# Substitutions in a minibinder against an AP2 domain protein

The target was an AP2 domain protein from Enterobacteriaceae.

Target sequence: MNDHLSQRYLLECFDYAPDTGLLSWRRRPIHHFTSEVAMNRFNGRFTGKEASSSLNGRYLYVCVNKKHHLCHRIVWCMHHGSWPEDDVDHINGNKCDNRIENLRCVNRSQNMSNVGMQKNNSSGFIGVFWASREAKWMAVVAHNKKNIRLGMFDCPIQAALAYNAGALKYHGSYAQKKVDINIKAIELARSE

Starting binder sequence: ELTLEELMKDHRLRMKAAIKSGATKEQLERFLENASASADDKELEEYDKFKEEAMKEFDEYKKR

Structure prediction before any mutation:
């Protein structure tokens, strides 16, 4: 279970309207911020506004505590009191419709190898793919005709570092060219 | 916890993917606003630069 955010913290951040699915920013208390200036700036800009956005037209996301979260999992936690143990599915298939009546927790243990990994590598790093269901970057190395998941990360640079370590572990010196490519890509990203 | 540098790289990758996937200007503006919701005072200038960069990239992609 990912427990970075408690239900109490979420209830201090957001108002959720279960009948419409709308997730809005509340006026947040001082302990959420490093300073009163930061609090006043945030509350003046965002209080009452819709907190969610769609990155790719499929799911709604919210950025809180410097991490992107799937809104349907956020509202599940807010409404039910705990993070869902399994996937949360949209009953009518509209992944932007986060009314509580349209959400169900599903046990999807049957085909764990069919996670929603994109075929196109849009990250710019070898072995790093966007996992839309988890809203994270996944590091993957191919070994013996199987894809080995090396981890899930909030940042694609962290995933690239994990790929490099795993590629050297599984392929040794044969991985060095790919590792060097990722190192150059990381250096370029940090200089921009 | 991510450094600002790492977080900004993530934001840029997400922004570029959204533009290529056909995001509307409104969707991009909402993403940019949502991304900045967690910014500390020290980070605001970097987020302002990112917003300008993103809107320029959006306009250039749509000129295609």
């Amino acid at each position: 279970m990912n427990d970075h955010l408690s239900q109490r913290y979420l209830l201090e951040c957001f108002d959720y309207a279960p009948d419409t699915g709308l997730l809005s920013w509340r006026r947040r208390p001082i302990h959420h911020f490093t300073s009163e200036v930061a609090m006043n700036r945030f509350n003046g800009r965002f209080t009452g506004k819709e907190a969610s956005s769609s990155l790719n037209g499929r799911y709604l996301y919210v950025c809180v505590n410097k991490k992107h979260h799937l809104c349907h999992r956020i509202v599940w936690c807010m409404h039910h009191g705990s993070w869902p143990e399994d996937d949360v599915d949209h009953i009518n298939g509209n992944k932007c419709d986060n009314r509580i009546e349209n959400l169900r927790c599903v046990n999807r243990s049957q085909n764990m190898s069919n996670v929603g990994m994109q075929k196109n590598n849009s990250s710019g790093f070898i072995g790093v793919f966007w996992a839309s269901r988890e809203a994270k970057w996944m590091a993957v190395v191919a070994h013996n005709k199987k894809n080995i998941r090396l981890g899930m990360f909030d940042c694609p640079i962290q995933a690239a570092l994990a790929y490099n370590a795993g590629a050297l572990k599984y392929h040794g010196s044969y991985a060095q060219k790919k590792v060097d490519i990722n190192i150059k890509a990381i250096e370029l990203a940090r200089s921009e | 916890e991510l450094t600002l540098e790492e977080l900004m790289k993530d934001h840029r990758l997400r922004m570029k993917a959204a533009i290529k996937s056909g995001a509307t200007k409104e969707q991009l503006e909402r993403f940019l606003e949502n991304a900045s919701a967690s910014a500390d005072d020290k980070e605001l200038e970097e987020y302002d630069k990112f917003k300008e960069e993103a809107m320029k990239e959006f306009d250039e992609y749509k000129k295609r």

All structures and changes in binding described here were predicted, not measured.

## Trial 1: Leu7→Met

In the Leu7→Met variant, predicted binding was stronger than in the starting design, and the substitution was kept. Both side chains lay against target Lys66 from the binder's first helix, but the variant added a contact between binder Ala35 and target Cys63. The more flexible methionine may have let the helices settle closer to the target.

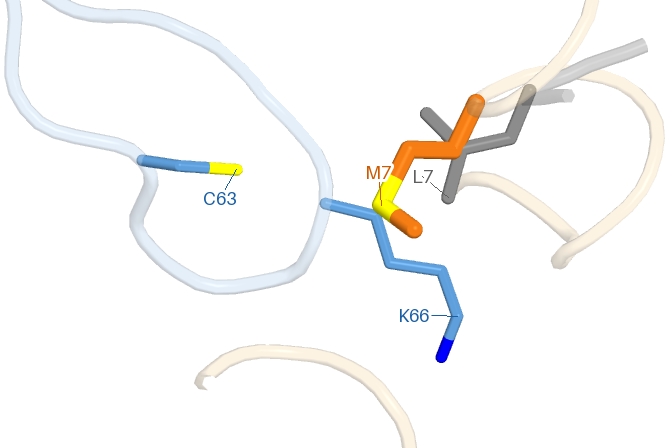
Leu7→Met beside target Cys63 and Lys66, with the old side chain gray, the new one orange and target residues blue. Here and below, any dashes link polar atoms that lie close in one sampled model; a bond that most other predictions lack is treated as absent in the text.

## Trial 2: Asn34→Asp and Leu44→Lys

Carrying Asn34→Asp and Leu44→Lys, the modelled complex appeared far less stable than the best design so far, and both were discarded. Asn34, in the second helix, had hydrogen-bonded to the backbone of target Ser52, while Leu44, in the third, had rested against target Arg41. The variant could not be placed reliably. Aspartate lacks asparagine's hydrogen-bond donor and lysine could repel arginine, so either may have contributed.

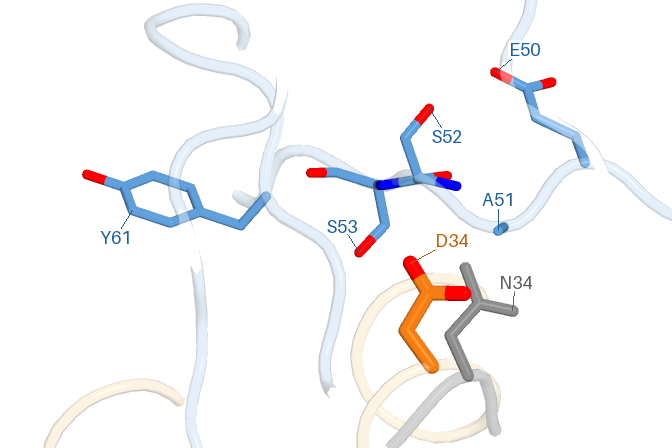
Asn34→Asp, overlaid on the earlier pose, with target Glu50, Ala51, Ser52, Ser53 and Tyr61.

## Trial 3: Leu4→Lys and Ser21→Lys

Relative to the best design so far, Leu4→Lys with Ser21→Lys was predicted to bind worse and was dropped. In the first helix, Leu4 had only grazed target Lys66, and Ser21 had made no lasting contact. The variant's pose was uncertain, although added positive charge may have suited this lysine- and arginine-rich site poorly.

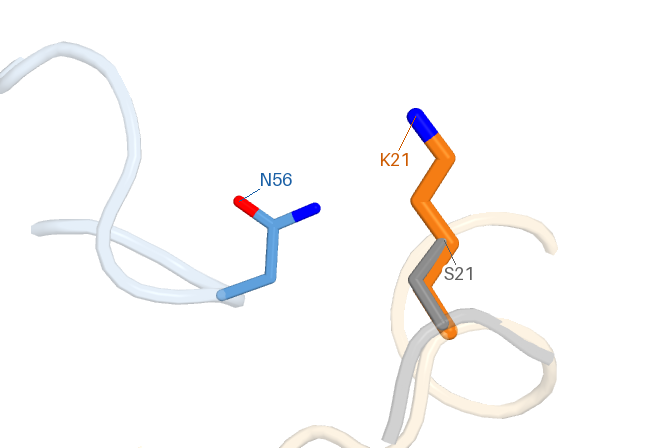
Ser21→Lys, overlaid on the earlier pose, near target Asn56.

## Trial 4: Leu2→Pro

The computed effect of Leu2→Pro on binding was negative, so leucine stayed. From the binder's N-terminal loop, Leu2 had packed against target Lys66 and Lys67, whereas the shorter proline only brushed Lys66. Binder Arg30 also lost a hydrogen bond to the backbone of target Ser52, and binder Ala35 separated from target Cys63.

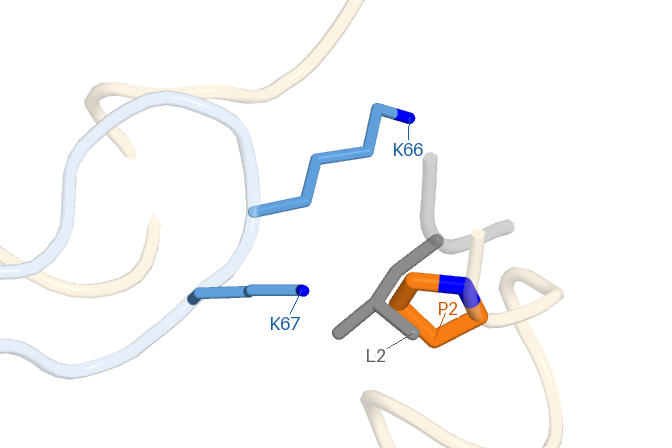
Leu2→Pro beside target Lys66 and Lys67.

## Trial 5: Ser38→Leu

The Ser38→Leu variant looked, in prediction, like a worse binder than the best design so far and was set aside. Ser38, in the second helix, had nestled against target Asn65 and Lys66 and hydrogen-bonded to their backbone. No dependable pose emerged with leucine, which lacks a hydroxyl and was probably too bulky for so close an approach.

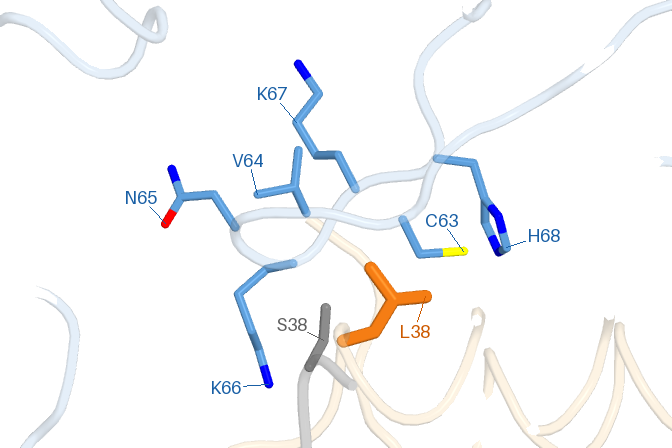
Ser38→Leu with target Cys63 through His68.

## Trial 6: Leu4→Val and Ala39→Arg

With Leu4→Val and Ala39→Arg applied, binding was expected to weaken, and neither was kept. Val4 made no persistent contact. In the loop after the second helix, Ala39's backbone hydrogen bond to target Arg41 gave way to an arginine lying against target Lys66, a potentially repulsive pairing. Binder Asn34 gained a hydrogen bond to target Ser53, but binder His11 lost its bond to target His68, and binder Met7 and Ala35 lost their packing.

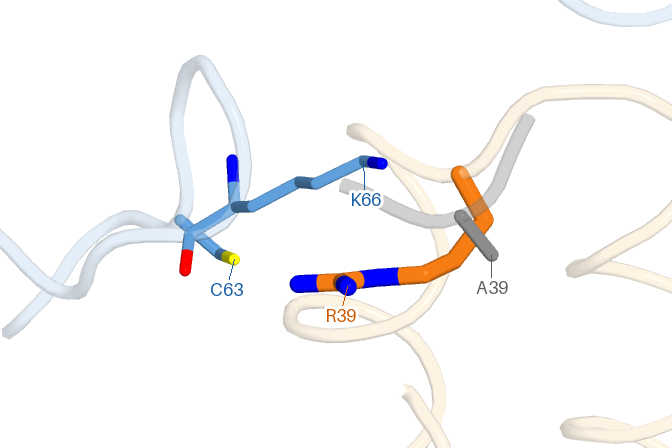
Ala39→Arg near target Cys63 and Lys66, with the old binder overlaid on the new pose.

## Trial 7: Ala37→Trp

In the Ala37→Trp variant, predicted binding was weaker than in the best design so far, so alanine remained. Ala37, in the second helix, had sat against target Trp25, Phe42 and Phe46. The variant had no reliable placement, suggesting that this aromatic patch had room for a methyl group but not an indole ring.

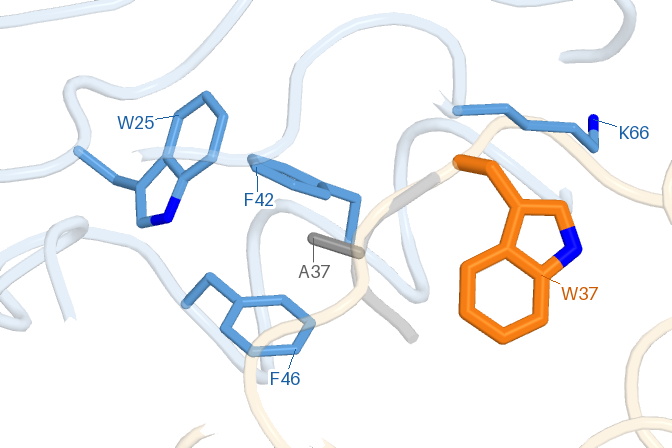
Ala37→Trp, overlaid on the earlier pose, with target Trp25, Phe42, Phe46 and Lys66.

## Trial 8: Ser36→Ala

Carrying Ser36→Ala, the modelled complex appeared more stable and became the best design so far. Ser36 had skimmed target Arg41 and Phe46, and Ala36 met target Arg45 and Phe46 just as lightly. New packing arose elsewhere, with binder Leu28 on target Leu55 and binder Asp41 on target Arg41. Alanine's preference for helices may have steadied the second helix.

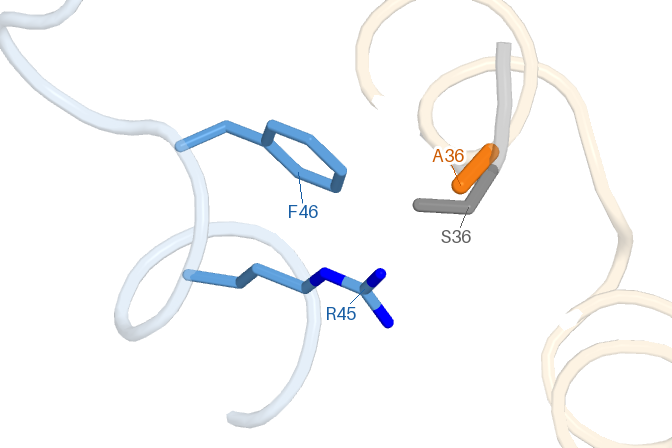
Ser36→Ala beside target Arg45 and Phe46.

## Trial 9: Arg30→Glu and Ala35→Ile

Relative to the best design so far, Arg30→Glu with Ala35→Ile, both in the second helix, was predicted to bind worse and was rejected. Arg30 had lain against target Glu50 and Ser53. Glutamate, possibly repelled by Glu50, kept only a faint contact with Ser53. Ile35 still met target Cys63, while binder Asn34 switched its hydrogen bond from the backbone of target Ser52 to that of Cys63. Neither substitution was tested alone.

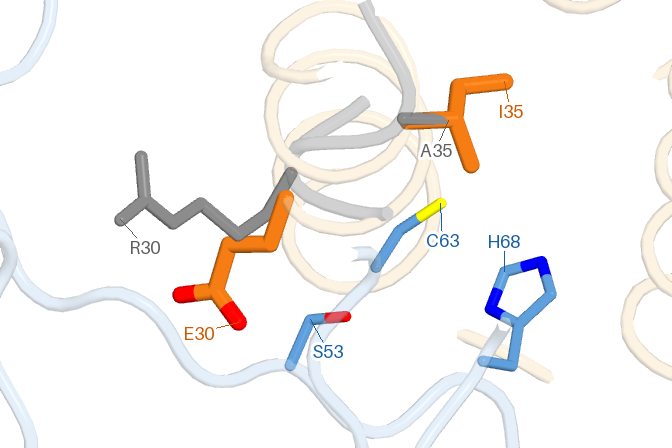
Arg30→Glu and Ala35→Ile near target Ser53, Cys63 and His68, with the old binder overlaid on the new pose.

## Trial 10: His11→Thr

The computed effect of His11→Thr on binding was positive, and it was carried forward. His11, in the first helix, had packed against target His68, and threonine formed a hydrogen bond to it instead. The compact hydroxyl side chain may have been better positioned to pair with that ring, outweighing the lost packing of binder Leu28 on target Leu55.

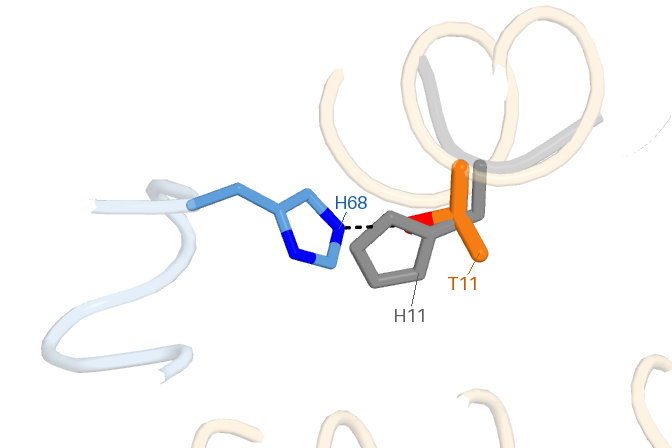
His11→Thr beside target His68, with the old binder overlaid on the new pose.

## Trial 11: Met7→Gln and Ala35→Glu

The variant with Met7→Gln and Ala35→Glu looked, in prediction, like a far worse binder than the best design so far and was discarded. Gln7 scarcely reached target Lys66, and Glu35 exchanged packing on target Cys63 for a hydrogen bond to target His68. That histidine lost its contacts with binder Thr11 and Phe31. Together, the polar replacements seemed to disrupt a largely nonpolar patch.

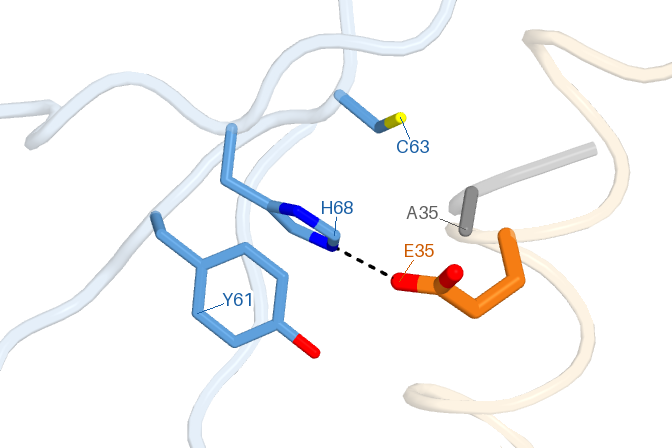
Ala35→Glu with target Tyr61, Cys63 and His68.

## Trial 12: Leu2→Tyr

With Leu2→Tyr applied, binding was expected to stay about the same, so leucine was retained. Tyrosine lay against target Lys67 rather than Lys66, and binder Met7 gained a contact with target Cys63. The exchange apparently brought no net benefit.

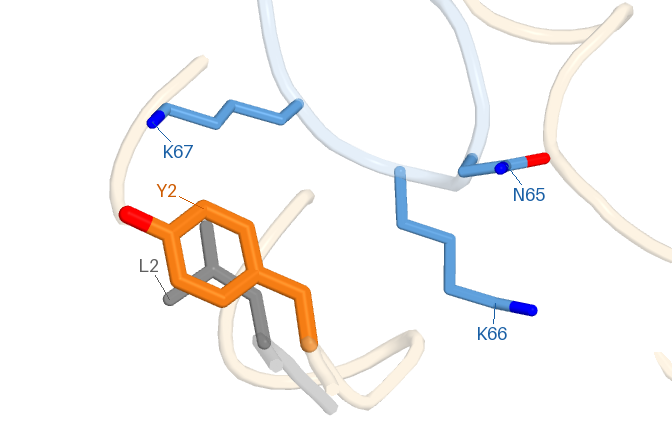
Leu2→Tyr beside target Asn65, Lys66 and Lys67.

## Trial 13: Ala23→Phe and Ala37→Val

In the variant with Ala23→Phe and Ala37→Val, predicted binding was far weaker than in the best design so far, and both were dropped. Ala23, in a loop, had lightly touched target Leu55, while Ala37 had occupied the target's aromatic patch. No trustworthy pose was obtained. Crowding by valine would agree with the tryptophan result, but the new phenylalanine may also have been responsible.

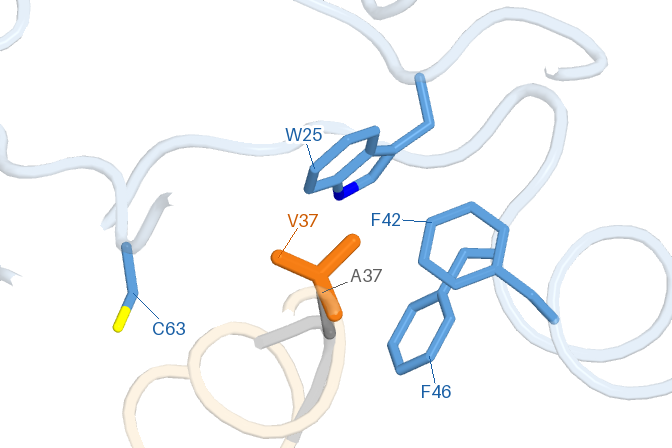
Ala37→Val, overlaid on the earlier pose, with target Trp25, Phe42, Phe46 and Cys63.

## Trial 14: Leu2→Pro and Leu28→Arg

Carrying Leu2→Pro and Leu28→Arg, the modelled complex appeared more stable than the best design so far, and both were kept. Pro2 preserved the packing against target Lys66, and Arg28, in the second helix, only grazed target Leu55, as leucine had. These contacts did not explain the gain. Proline alone had been unfavorable in trial 4, so either Arg28 or the intervening substitutions may have made the difference.

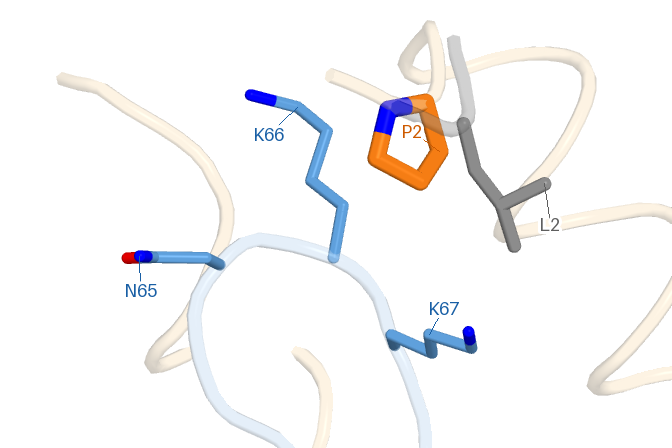
Leu2→Pro beside target Asn65, Lys66 and Lys67.

## Trial 15: Glu1→Met

Relative to the best design so far, Glu1→Met was predicted to bind about equally and was not adopted. Glu1 had lacked a steady partner, whereas methionine rested on target Asn65. A contact at the presumably mobile chain end may have been worth little.

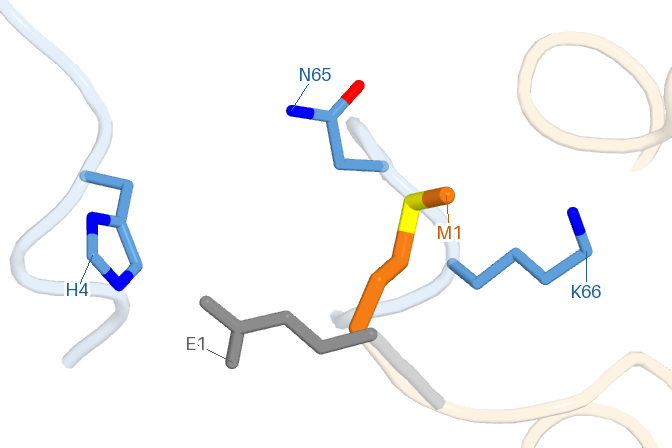
Glu1→Met with target His4, Asn65 and Lys66.

## Trial 16: Gln27→Met and Asp41→Pro

The computed effect of Gln27→Met with Asp41→Pro on binding was negative, and neither was retained. Binder position 27, in the second helix, kept its marginal contacts with target Ser54 through Gly57. In the third helix, Pro41 touched target Phe33 and Ala38 but gave up Asp41's salt bridge to target Arg41. That loss was a plausible cause, though it was not isolated.

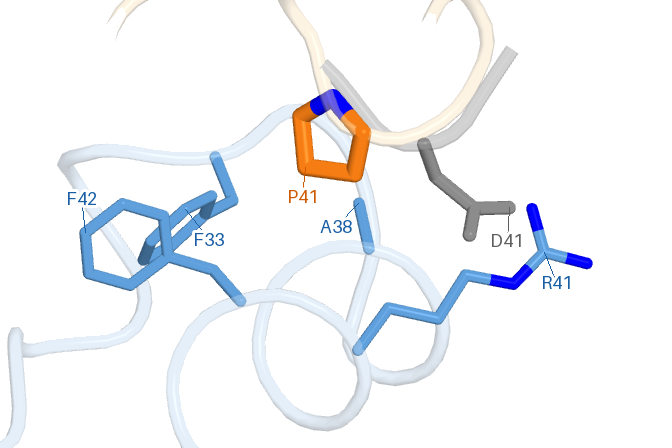
Asp41→Pro near target Phe33, Ala38, Arg41 and Phe42, with the old binder overlaid on the new pose.

## Trial 17: Met15→Val and Lys42→Asp

The variant with Met15→Val and Lys42→Asp looked, in prediction, like a better binder and became the best design so far. Val15, in the first helix, packed against target Leu55, which methionine had hardly reached. Binder position 42, in the third helix, made no steady contact before or after, although a negative charge may have complemented the basic site from a distance. Either substitution could have supplied the gain.

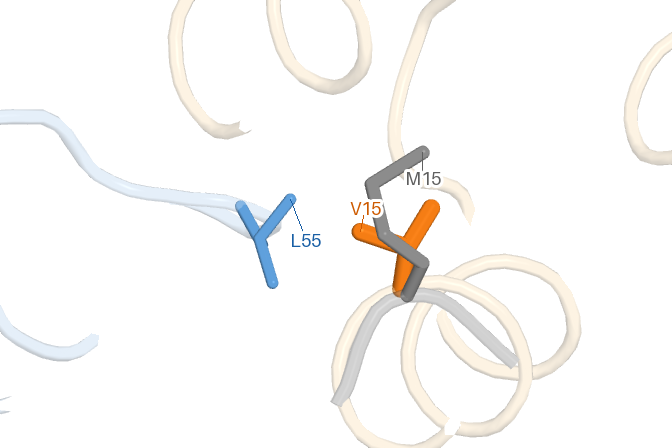
Met15→Val beside target Leu55.

## Trial 18: Ala36→Val

With Ala36→Val applied, binding was expected to weaken, so alanine stayed. Valine made fuller contact with target Phe46, but neighboring binder Ala37 lost its contact with target Phe42. Like serine, valine favors helices less than alanine does, and its branched side chain may also have shifted Ala37.

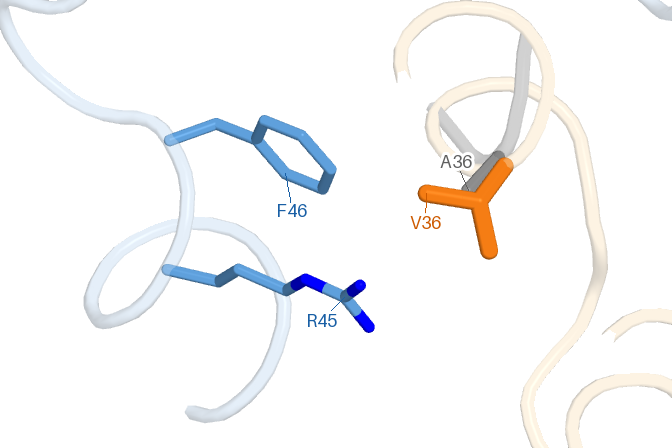
Ala36→Val beside target Arg45 and Phe46.

## The final design

The overall best design came from trial 17 and was predicted to bind far better than the starting design, with a confidently modelled interface. It carried Leu2→Pro, Leu7→Met, His11→Thr, Met15→Val, Leu28→Arg, Ser36→Ala and Lys42→Asp.

Final binder sequence: EPTLEEMMKDTRLRVKAAIKSGATKEQRERFLENAAASADDDELEEYDKFKEEAMKEFDEYKKR

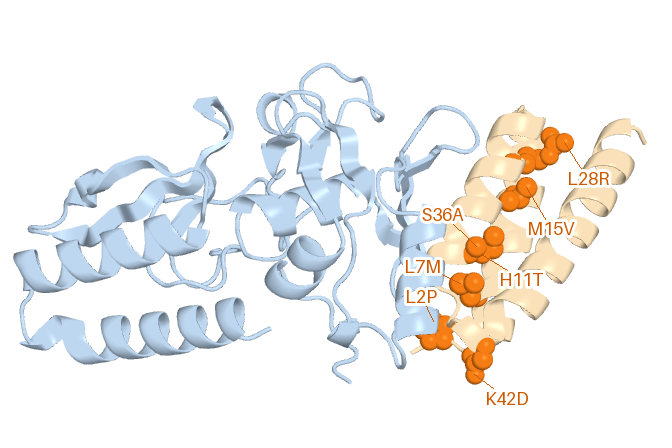
The final complex, with the target pale blue, the binder pale orange and side chains that differ from the start as orange spheres.

## What this target wants from a binder

The predictions favored small side chains along the binder's second helix: Ala37 against target Trp25, Phe42 and Phe46, Ala36 beside it, and Ala35 on target Cys63. Binder Asn34 and Ser38 supplied compact polar groups for hydrogen bonds to the target backbone.

Around this center, they favored nonpolar packing, with binder Met7 on target Cys63 and Lys66 and binder Val15, Ala18 and Phe31 on target Leu55, plus a hydroxyl at binder position 11 for target His68. Acidic residues matched the target's charges: binder Asp40 and Glu43 paired with target Lys66, binder Asp41 with target Arg41, and binder Glu33 and Asp48 with target Arg45.

The predictions disfavored bulk at binder positions 36 to 38. Less certainly, because the substitutions came in pairs, they also disfavored acids at binder positions 30, 34 and 35, new positive charges near target Arg41 or Lys66, and removal of the binder's Asp41 salt bridge.